# Substitutions in a minibinder against a bacterial calcineurin-like phosphoesterase domain-containing protein

The starting design was a 73-residue minibinder with three strands, one helix and an arginine-rich tail. It could not be placed reliably on its target, a bacterial calcineurin-like phosphoesterase domain-containing protein.

Target sequence: MIFFTADTHFGHANIIRMCGRPYSDIEEMNEAFITLWNSRVSGGDTVYIVGDMFFRCTDPESILQRLKGKKRLLLGNHDGSWTGKVDLSRYFSSVDTLLEISDGKHGLTLCHYPLLTWKHAKRSYMIHGHIHNDTSADYWPLLCRRERVLNAGVDINGYQPVTFDELLANNQQWKKENGGEWE

Starting design: RDDDDFLLLAVDYGVEVRRNGNGFYMVPFFDPDGHPLIFAADADDEEDLKDFEEEVQEVMEYFARRRRRRRRR

Here is the predicted structure of the unmutated complex.
Amino acid sequence: MIFFTADTHFGHANIIRMCGRPYSDIEEMNEAFITLWNSRVSGGDTVYIVGDMFFRCTDPESILQRLKGKKRLLLGNHDGSWTGKVDLSRYFSSVDTLLEISDGKHGLTLCHYPLLTWKHAKRSYMIHGHIHNDTSADYWPLLCRRERVLNAGVDINGYQPVTFDELLANNQQWKKENGGEWE
Amino acid sequence: RDDDDFLLLAVDYGVEVRRNGNGFYMVPFFDPDGHPLIFAADADDEEDLKDFEEEVQEVMEYFARRRRRRRRR
């Protein structure tokens, strides 16, 4: 089975307040995320992590060792520091800045940043992270209207890895609830 | 079509184009508030380049209309 996630920000205390995550501290958040991940993902499954997996985490390997599944990493803007301290080939089957895949039913383009165009955009989907649950930016109405641009961030996906069908449904609901002003 | 032609198109719209090694361009475009928006296209796919051009124009017109609306309020 294939899962998507993004923006876990393991180790990042300030993200809890910034995104309104329902945890009191880093330790509670990290443990909850690991529990939720492993409740969904089995060893034979693949998880695409669409960036910003760790931020200010002192021991990323202690978390990576506990997460089930084959992992493919898309690099986010905060991943530069921890990726230099870890032998990535031990934990990830690939590390990319942009990746094109198929799940057998859909063409998918993965990038940490939301893309407004991508290969075969009219018949494929784009999966991103980066923006969390923020709907206040001037570009939000542009993104909100794009049905094929999907946010994999934990903050709009129940703090867990999700399948494509769940990702699509979660994004449809999030965009319906948070529609932006359009001219 | 070659990479230089794609680059010239993006420059005409006031965006910056970079090659990422696969023939895709990732263009860091910043809205008036400084948030990055990105356009990508396959330099060897004419449909993708056409979609890229149309999308960049739509985005530029969107922000121009929002700036005019804010000034008139």

All structures and outcomes here were predicted by computation, and none was measured. Each variant was made by substituting binder residues in the running best, which was initially the starting design.

## Phe63His + Arg70Ala

Modeling suggested that, with Phe63His + Arg70Ala, the binder lost affinity for the target. Both sites lay in the helix, where a hydrophobic ring became smaller and more polar and a positive charge was removed. Neither design docked reliably, so contacts could not explain the loss, and the pair was dropped.

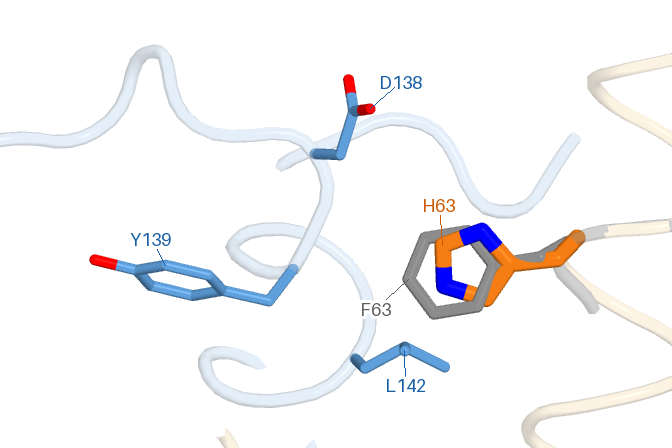
Phe63His with target Asp138, Tyr139 and Leu142, showing the old side chain in gray, the new one in orange and target residues in blue. Each close-up shows one of several predicted models, with close polar atoms joined by dashes; the discussion ignores those that don't recur across predictions.

## Leu37Val + Phe63Tyr

With Leu37Val + Phe63Tyr, predicted affinity decreased relative to the running best. Valine shortened a hydrophobic loop side chain, and tyrosine added a hydroxyl to the ring at helix position 63. The pose stayed uncertain, leaving the cause unclear, and neither substitution was kept.

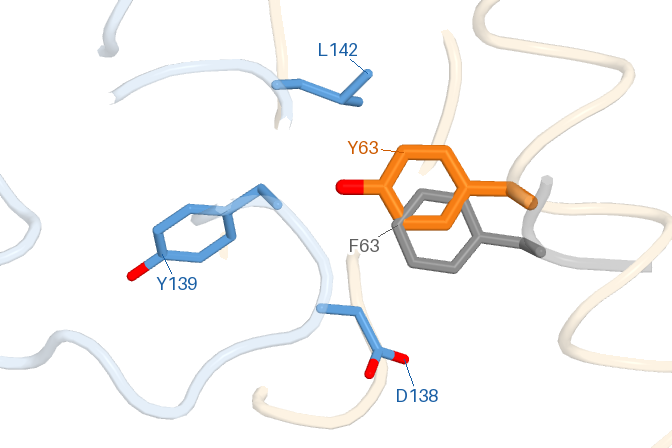
Phe63Tyr with target Asp138, Tyr139 and Leu142, the old binder superimposed on the new pose.

## Ile38Val + Arg73Glu

The computed verdict on Ile38Val + Arg73Glu was essentially unchanged binding. Loop position 38 lost a methyl group but stayed branched, while the last side chain reversed its charge. No dependable interface emerged, and the starting design remained the running best.

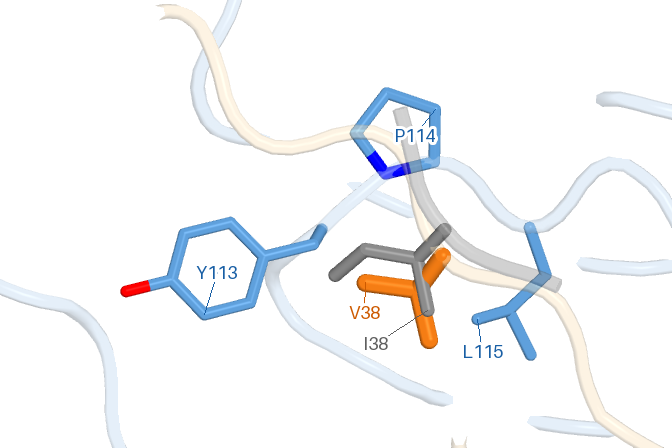
Ile38Val with target Tyr113, Pro114 and Leu115.

## Leu37Tyr + Tyr62Ile

When Leu37Tyr + Tyr62Ile went into the binder, predicted affinity fell. The loop gained an aromatic ring, and the helix traded one for a branched side chain unable to form hydrogen bonds. With no trustworthy pose, the loss could not be traced to either site, and both substitutions were discarded.

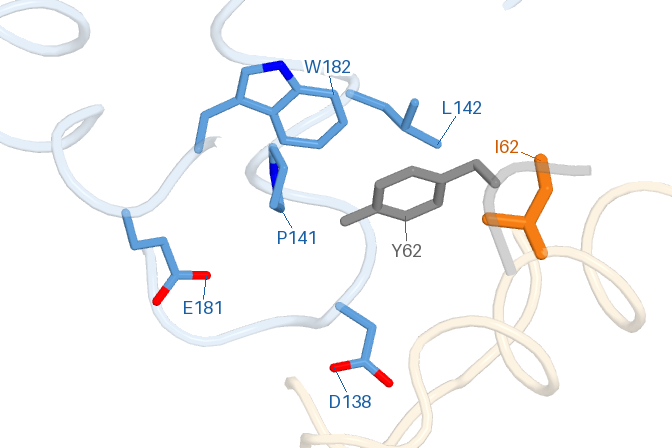
Tyr62Ile with target Asp138, Pro141, Leu142 and Trp182.

## Ile38Leu + Phe52Ala

Versus the running best, Ile38Leu + Phe52Ala was predicted to be about as good a binder. Leucine moved the branch point of a loop side chain, and alanine removed a large ring from the helix. The binder's placement remained unresolved, and the pair was not carried forward.

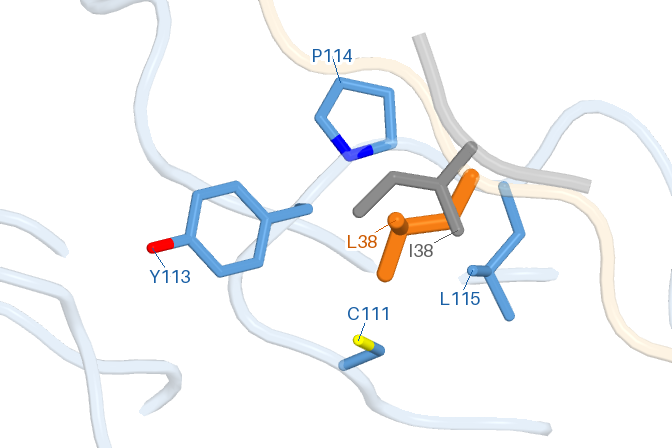
Ile38Leu with target Cys111, Tyr113, Pro114 and Leu115.

## Phe24His + Asp31Ser + Phe39Leu

Modeling suggested that the binder roughly retained its affinity with Phe24His + Asp31Ser + Phe39Leu. These made a ring in the second strand more polar, removed a negative loop charge and put an aliphatic side chain in the third strand. There were no reliable contacts to compare, and the running best stood.

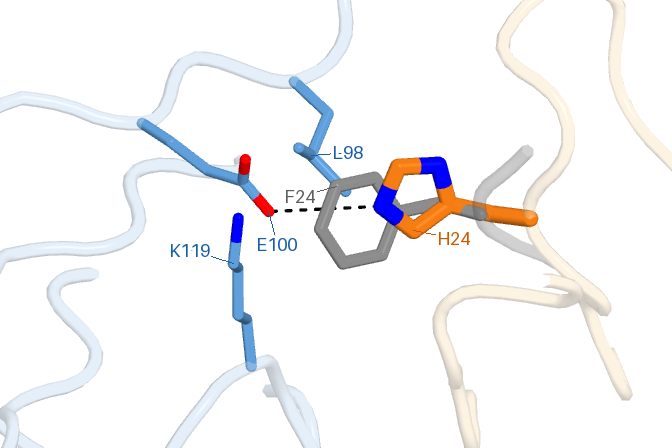
Phe24His with target Leu98, Glu100 and Lys119.

## Phe39Tyr + Glu55Lys + Arg66Asn

With Phe39Tyr + Glu55Lys + Arg66Asn, computed affinity decreased relative to the running best. The third strand gained a hydroxyl, while the helix had a charge reversed at position 55 and another neutralized at 66. The uncertain docking offered no explanation, and the variant was set aside.

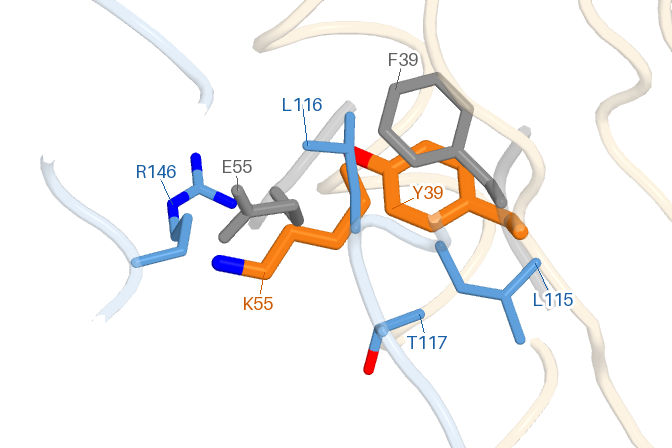
Glu55Lys and Phe39Tyr with target Leu115, Leu116, Thr117 and Arg146.

## Asp31Tyr + Glu55Ile

The predicted verdict on Asp31Tyr + Glu55Ile was little change in binding. Two acidic side chains, one in a loop and one in the helix, became more hydrophobic. The added nonpolar surface did not settle the binder on the target, and neither substitution was retained.

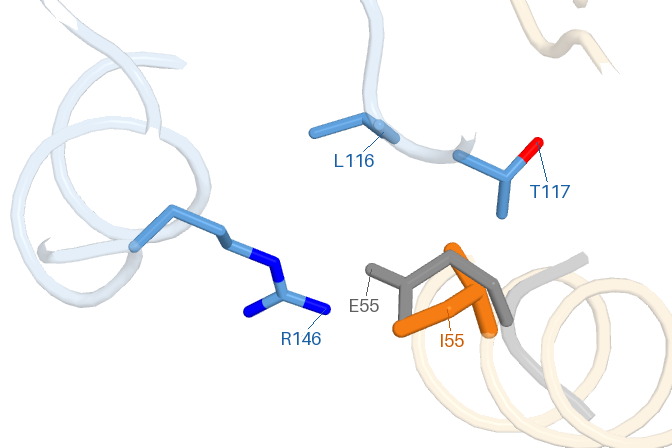
Glu55Ile with target Leu116, Thr117 and Arg146.

## His35Tyr + Ala40Asn

When His35Tyr + Ala40Asn was introduced, modeled affinity roughly held. Tyrosine enlarged a loop ring, and asparagine replaced a methyl group in the third strand with a larger, polar side chain. The binding mode stayed undefined, and the pair was left behind.

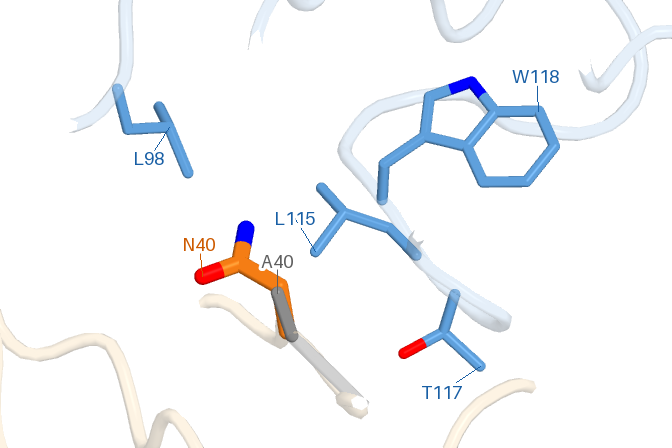
Ala40Asn with target Leu98, Leu115, Thr117 and Trp118.

## Ile38Thr + Ala40Asn + Glu58Arg

Versus the running best, Ile38Thr + Ala40Asn + Glu58Arg was predicted to be the weaker binder. Two nearby nonpolar residues in the loop and third strand turned polar, and a helix charge went from negative to positive. No credible pose showed which change mattered, and all three were dropped.

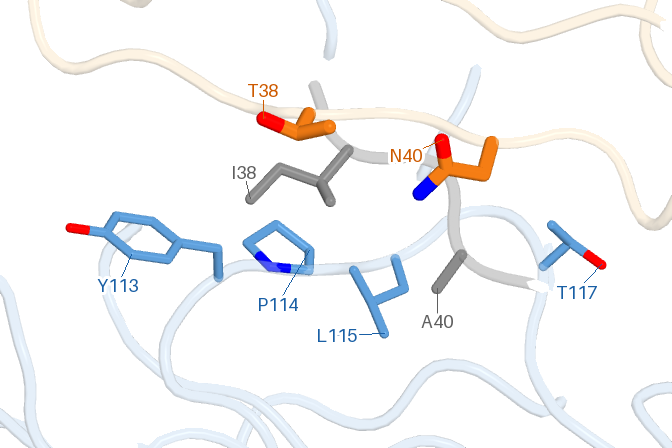
Ile38Thr and Ala40Asn with target Tyr113, Pro114, Leu115 and Thr117.

## Phe24Ala + Asp45Tyr

Modeling suggested that Phe24Ala + Asp45Tyr left affinity about where it was. The second strand lost an aromatic ring, and a loop gained one in place of a carboxylate. The binder still lacked a well-defined position, and the variant was not adopted.

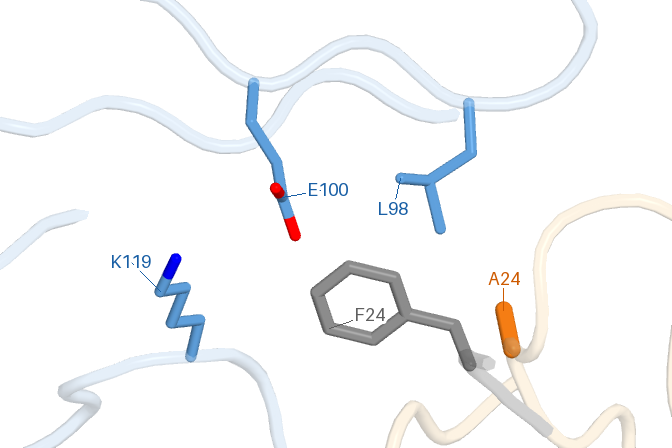
Phe24Ala with target Leu98, Glu100 and Lys119.

## Asp31Ser + His35Ser

With Asp31Ser + His35Ser, predicted affinity approximately matched the running best. Both loop positions became small, neutral and capable of hydrogen bonding, but no target partners could be assigned with confidence. The starting design remained the running best.

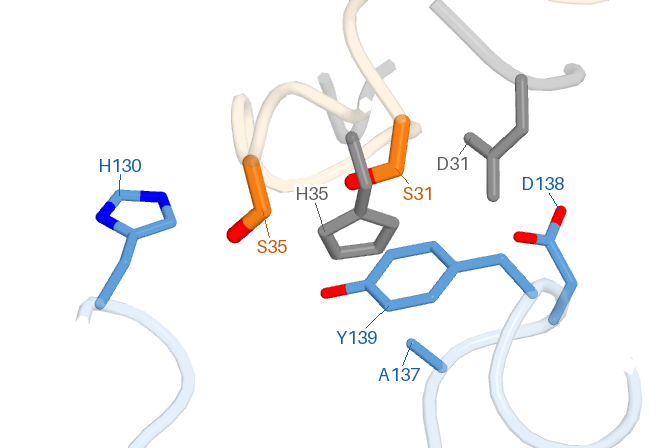
His35Ser and Asp31Ser with target His130, Ala137, Asp138 and Tyr139.

## Ala40Gly + Asp51Phe

The computed verdict on Ala40Gly + Asp51Phe was improved binding, and this variant became the running best. The previously unplaced binder now had a defined pose. Gly40, in its third strand, formed backbone-to-backbone hydrogen bonds with target Thr117 and Trp118, and its backbone also bonded to the Thr117 side chain. From the helix, Phe51 rested against target Thr117, Ala121 and Lys122.

Removing the alanine methyl may have let the two backbones approach, while phenylalanine could cover nonpolar atoms where aspartate would be costly to bury. Neither substitution was tried alone, so the credit belonged to the pair.

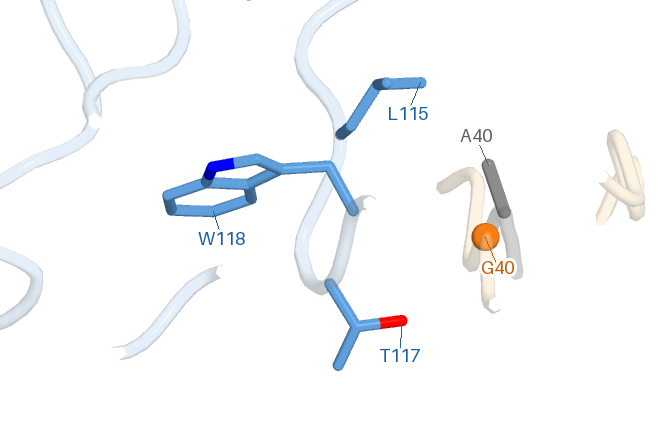
Ala40Gly with target Leu115, Thr117 and Trp118.

## Asp31Ser + Tyr62Phe + Arg67Ala

When Asp31Ser + Tyr62Phe + Arg67Ala went in, predicted affinity rose sharply, and all three were carried forward. In the binder's loop, Asp31 had only grazed target Asp138 and Tyr139, whereas Ser31 hydrogen-bonded to Asp138. In the helix, Tyr62 had bonded to the backbone of target Asp138. Phe62 gave up that bond, stayed against target Pro141 and Leu142, and also reached Trp182. Position 67, further along the helix, made no lasting contact in either form.

Elsewhere, binder Asp33 gained packing and a backbone hydrogen bond with target Asp138, and binder His35 met target Ala137. Binder Pro36 left target Tyr113, and binder Arg66 lost its packing and salt bridge with target Asp138.

A neutral donor plausibly suited the target's aspartate better than a second acid did, and phenylalanine may have suited the nonpolar patch, but their contributions were not separated. The two earlier variants containing Asp31Ser had shown no gain, perhaps because they lacked a settled interface.

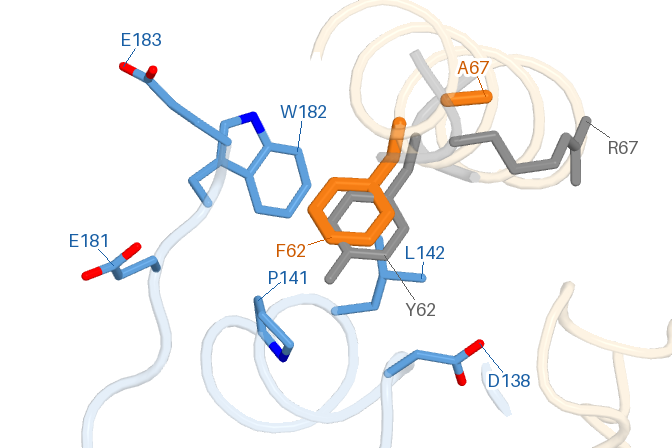
Tyr62Phe and Arg67Ala with target Asp138, Pro141, Leu142 and Trp182.

## Asn20Arg + Ala64Glu

Versus the running best, Asn20Arg + Ala64Glu was predicted to be the stronger binder, and it took that design's place. Asn20, in the first strand, had lacked a consistent target partner, while the longer Arg20 hydrogen-bonded to the backbone of target Leu98. Neither alanine nor glutamate at helix position 64 engaged the target steadily.

The pose also shifted. Binder Phe24 lost contact with target Leu98, Trp118 and Lys119, and binder Tyr25 settled against target Leu98, Leu115 and Trp118. The gain may have come from the new bond, this exchange of rings or an indirect effect of Glu64.

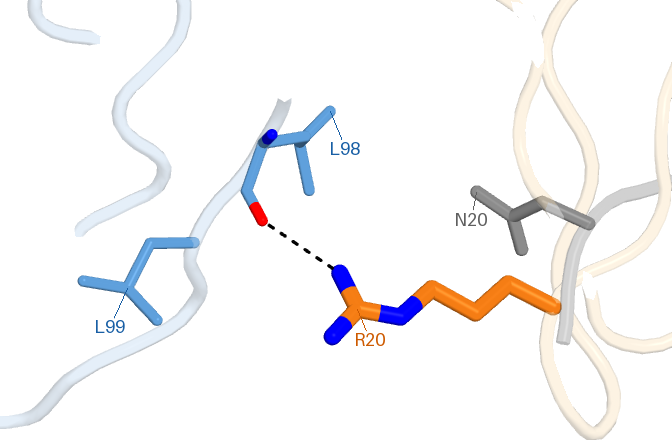
Asn20Arg with target Leu98 and Leu99.

## Asp33Glu + Phe39Val

Modeling suggested that, with Asp33Glu + Phe39Val, the binder lost a great deal of affinity, and the pair was rejected. Phe39, in the third strand, had lain against target Leu116 and Thr117, which the smaller valine scarcely reached. In the loop, Glu33 kept the aspartate's contacts with target Asp138, including the close approach of like charges, and added a hydrogen bond to its backbone.

Binder His35, Leu37 and Arg66 gained contacts with target Ala137, Tyr139 and Asp138, respectively, without making up the loss. Poorer packing beside the Gly40 backbone bonds was a plausible cause, although a cost from Glu33 could not be excluded.

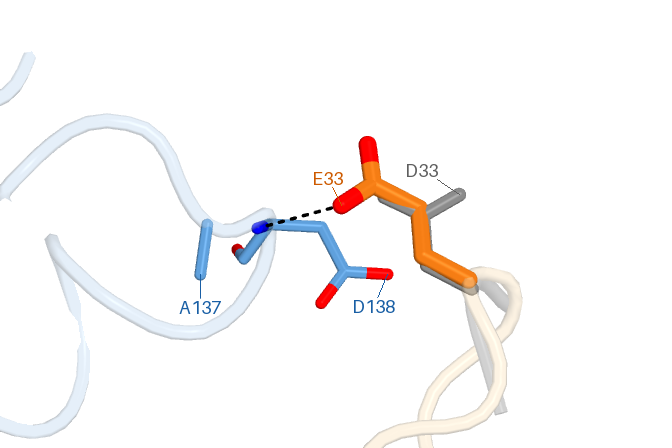
Asp33Glu with target Ala137 and Asp138.

## Leu7Lys + Gly23Glu + Phe52Gln

With Leu7Lys + Gly23Glu + Phe52Gln, predicted affinity decreased steeply relative to the running best, and the variant was discarded. Leu7, in a loop, had made no persistent target contact. Gly23 in the second strand had only brushed target Lys119, as Phe52 in the helix had brushed target Thr117. Afterward, the binder could no longer be placed reliably.

Such light contacts did not explain so large a loss. Making two hydrophobic residues polar and adding a side chain at a glycine may instead have disturbed the binder's own fold.

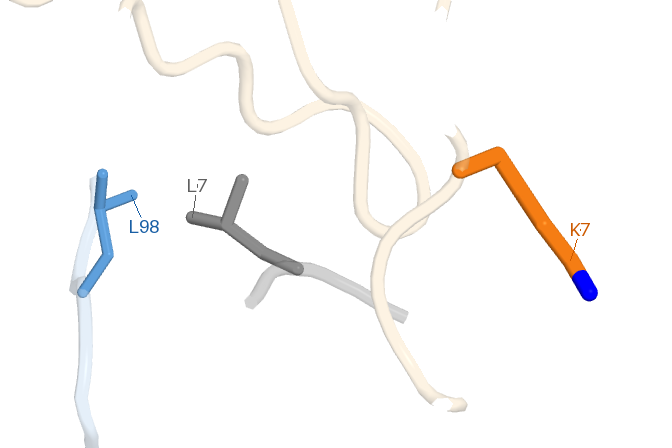
Leu7Lys with target Leu98, the variant superimposed on the earlier design's pose.

## The final design and what the target favored

The overall best carried Asn20Arg + Asp31Ser + Ala40Gly + Asp51Phe + Tyr62Phe + Ala64Glu + Arg67Ala. It was predicted to bind far better than the starting design, with a confidently modeled interface.

Final design: RDDDDFLLLAVDYGVEVRRRGNGFYMVPFFSPDGHPLIFGADADDEEDLKFFEEEVQEVMEFFERRARRRRRR

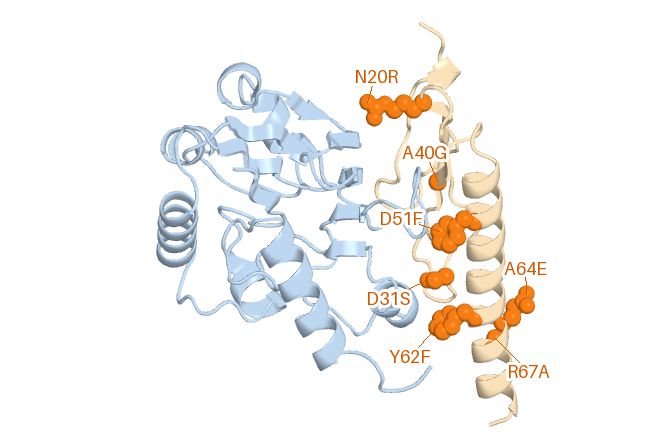
The whole final complex, with the target in pale blue, the binder in pale orange and side chains that differ from the start as orange spheres.

The predictions favored a binder that paired its backbone with the target's Leu116 to Trp118 loop segment, using Ile38 and a minimal residue, glycine, at position 40. Hydrophobic side chains at binder positions 37 to 39 covered target Tyr113 and Leu115 to Thr117, flanked by the binder's aromatic Tyr25 and Phe51. On the helix, Val59, Phe62 and Phe63 supplied a nonpolar face around target Leu142.

Around this core, the favored design had a long hydrogen-bond donor at position 20 for the target's Leu98 backbone and a small neutral one at 31 for target Asp138. Its acids met polar and basic partners: binder Asp42 and Asp48 bonded to target His120, binder Asp45 paired with target Arg123, and binder Glu55 and Glu58 paired with target Arg146.

Because substitutions always came in groups, preferences at single positions remained inferences. Within that limit, the predictions argued against shrinking binder Phe39 to valine, putting more polar rings at 63, placing positive charges at 55 or 58, and introducing polar or charged side chains together at 7, 23 and 52.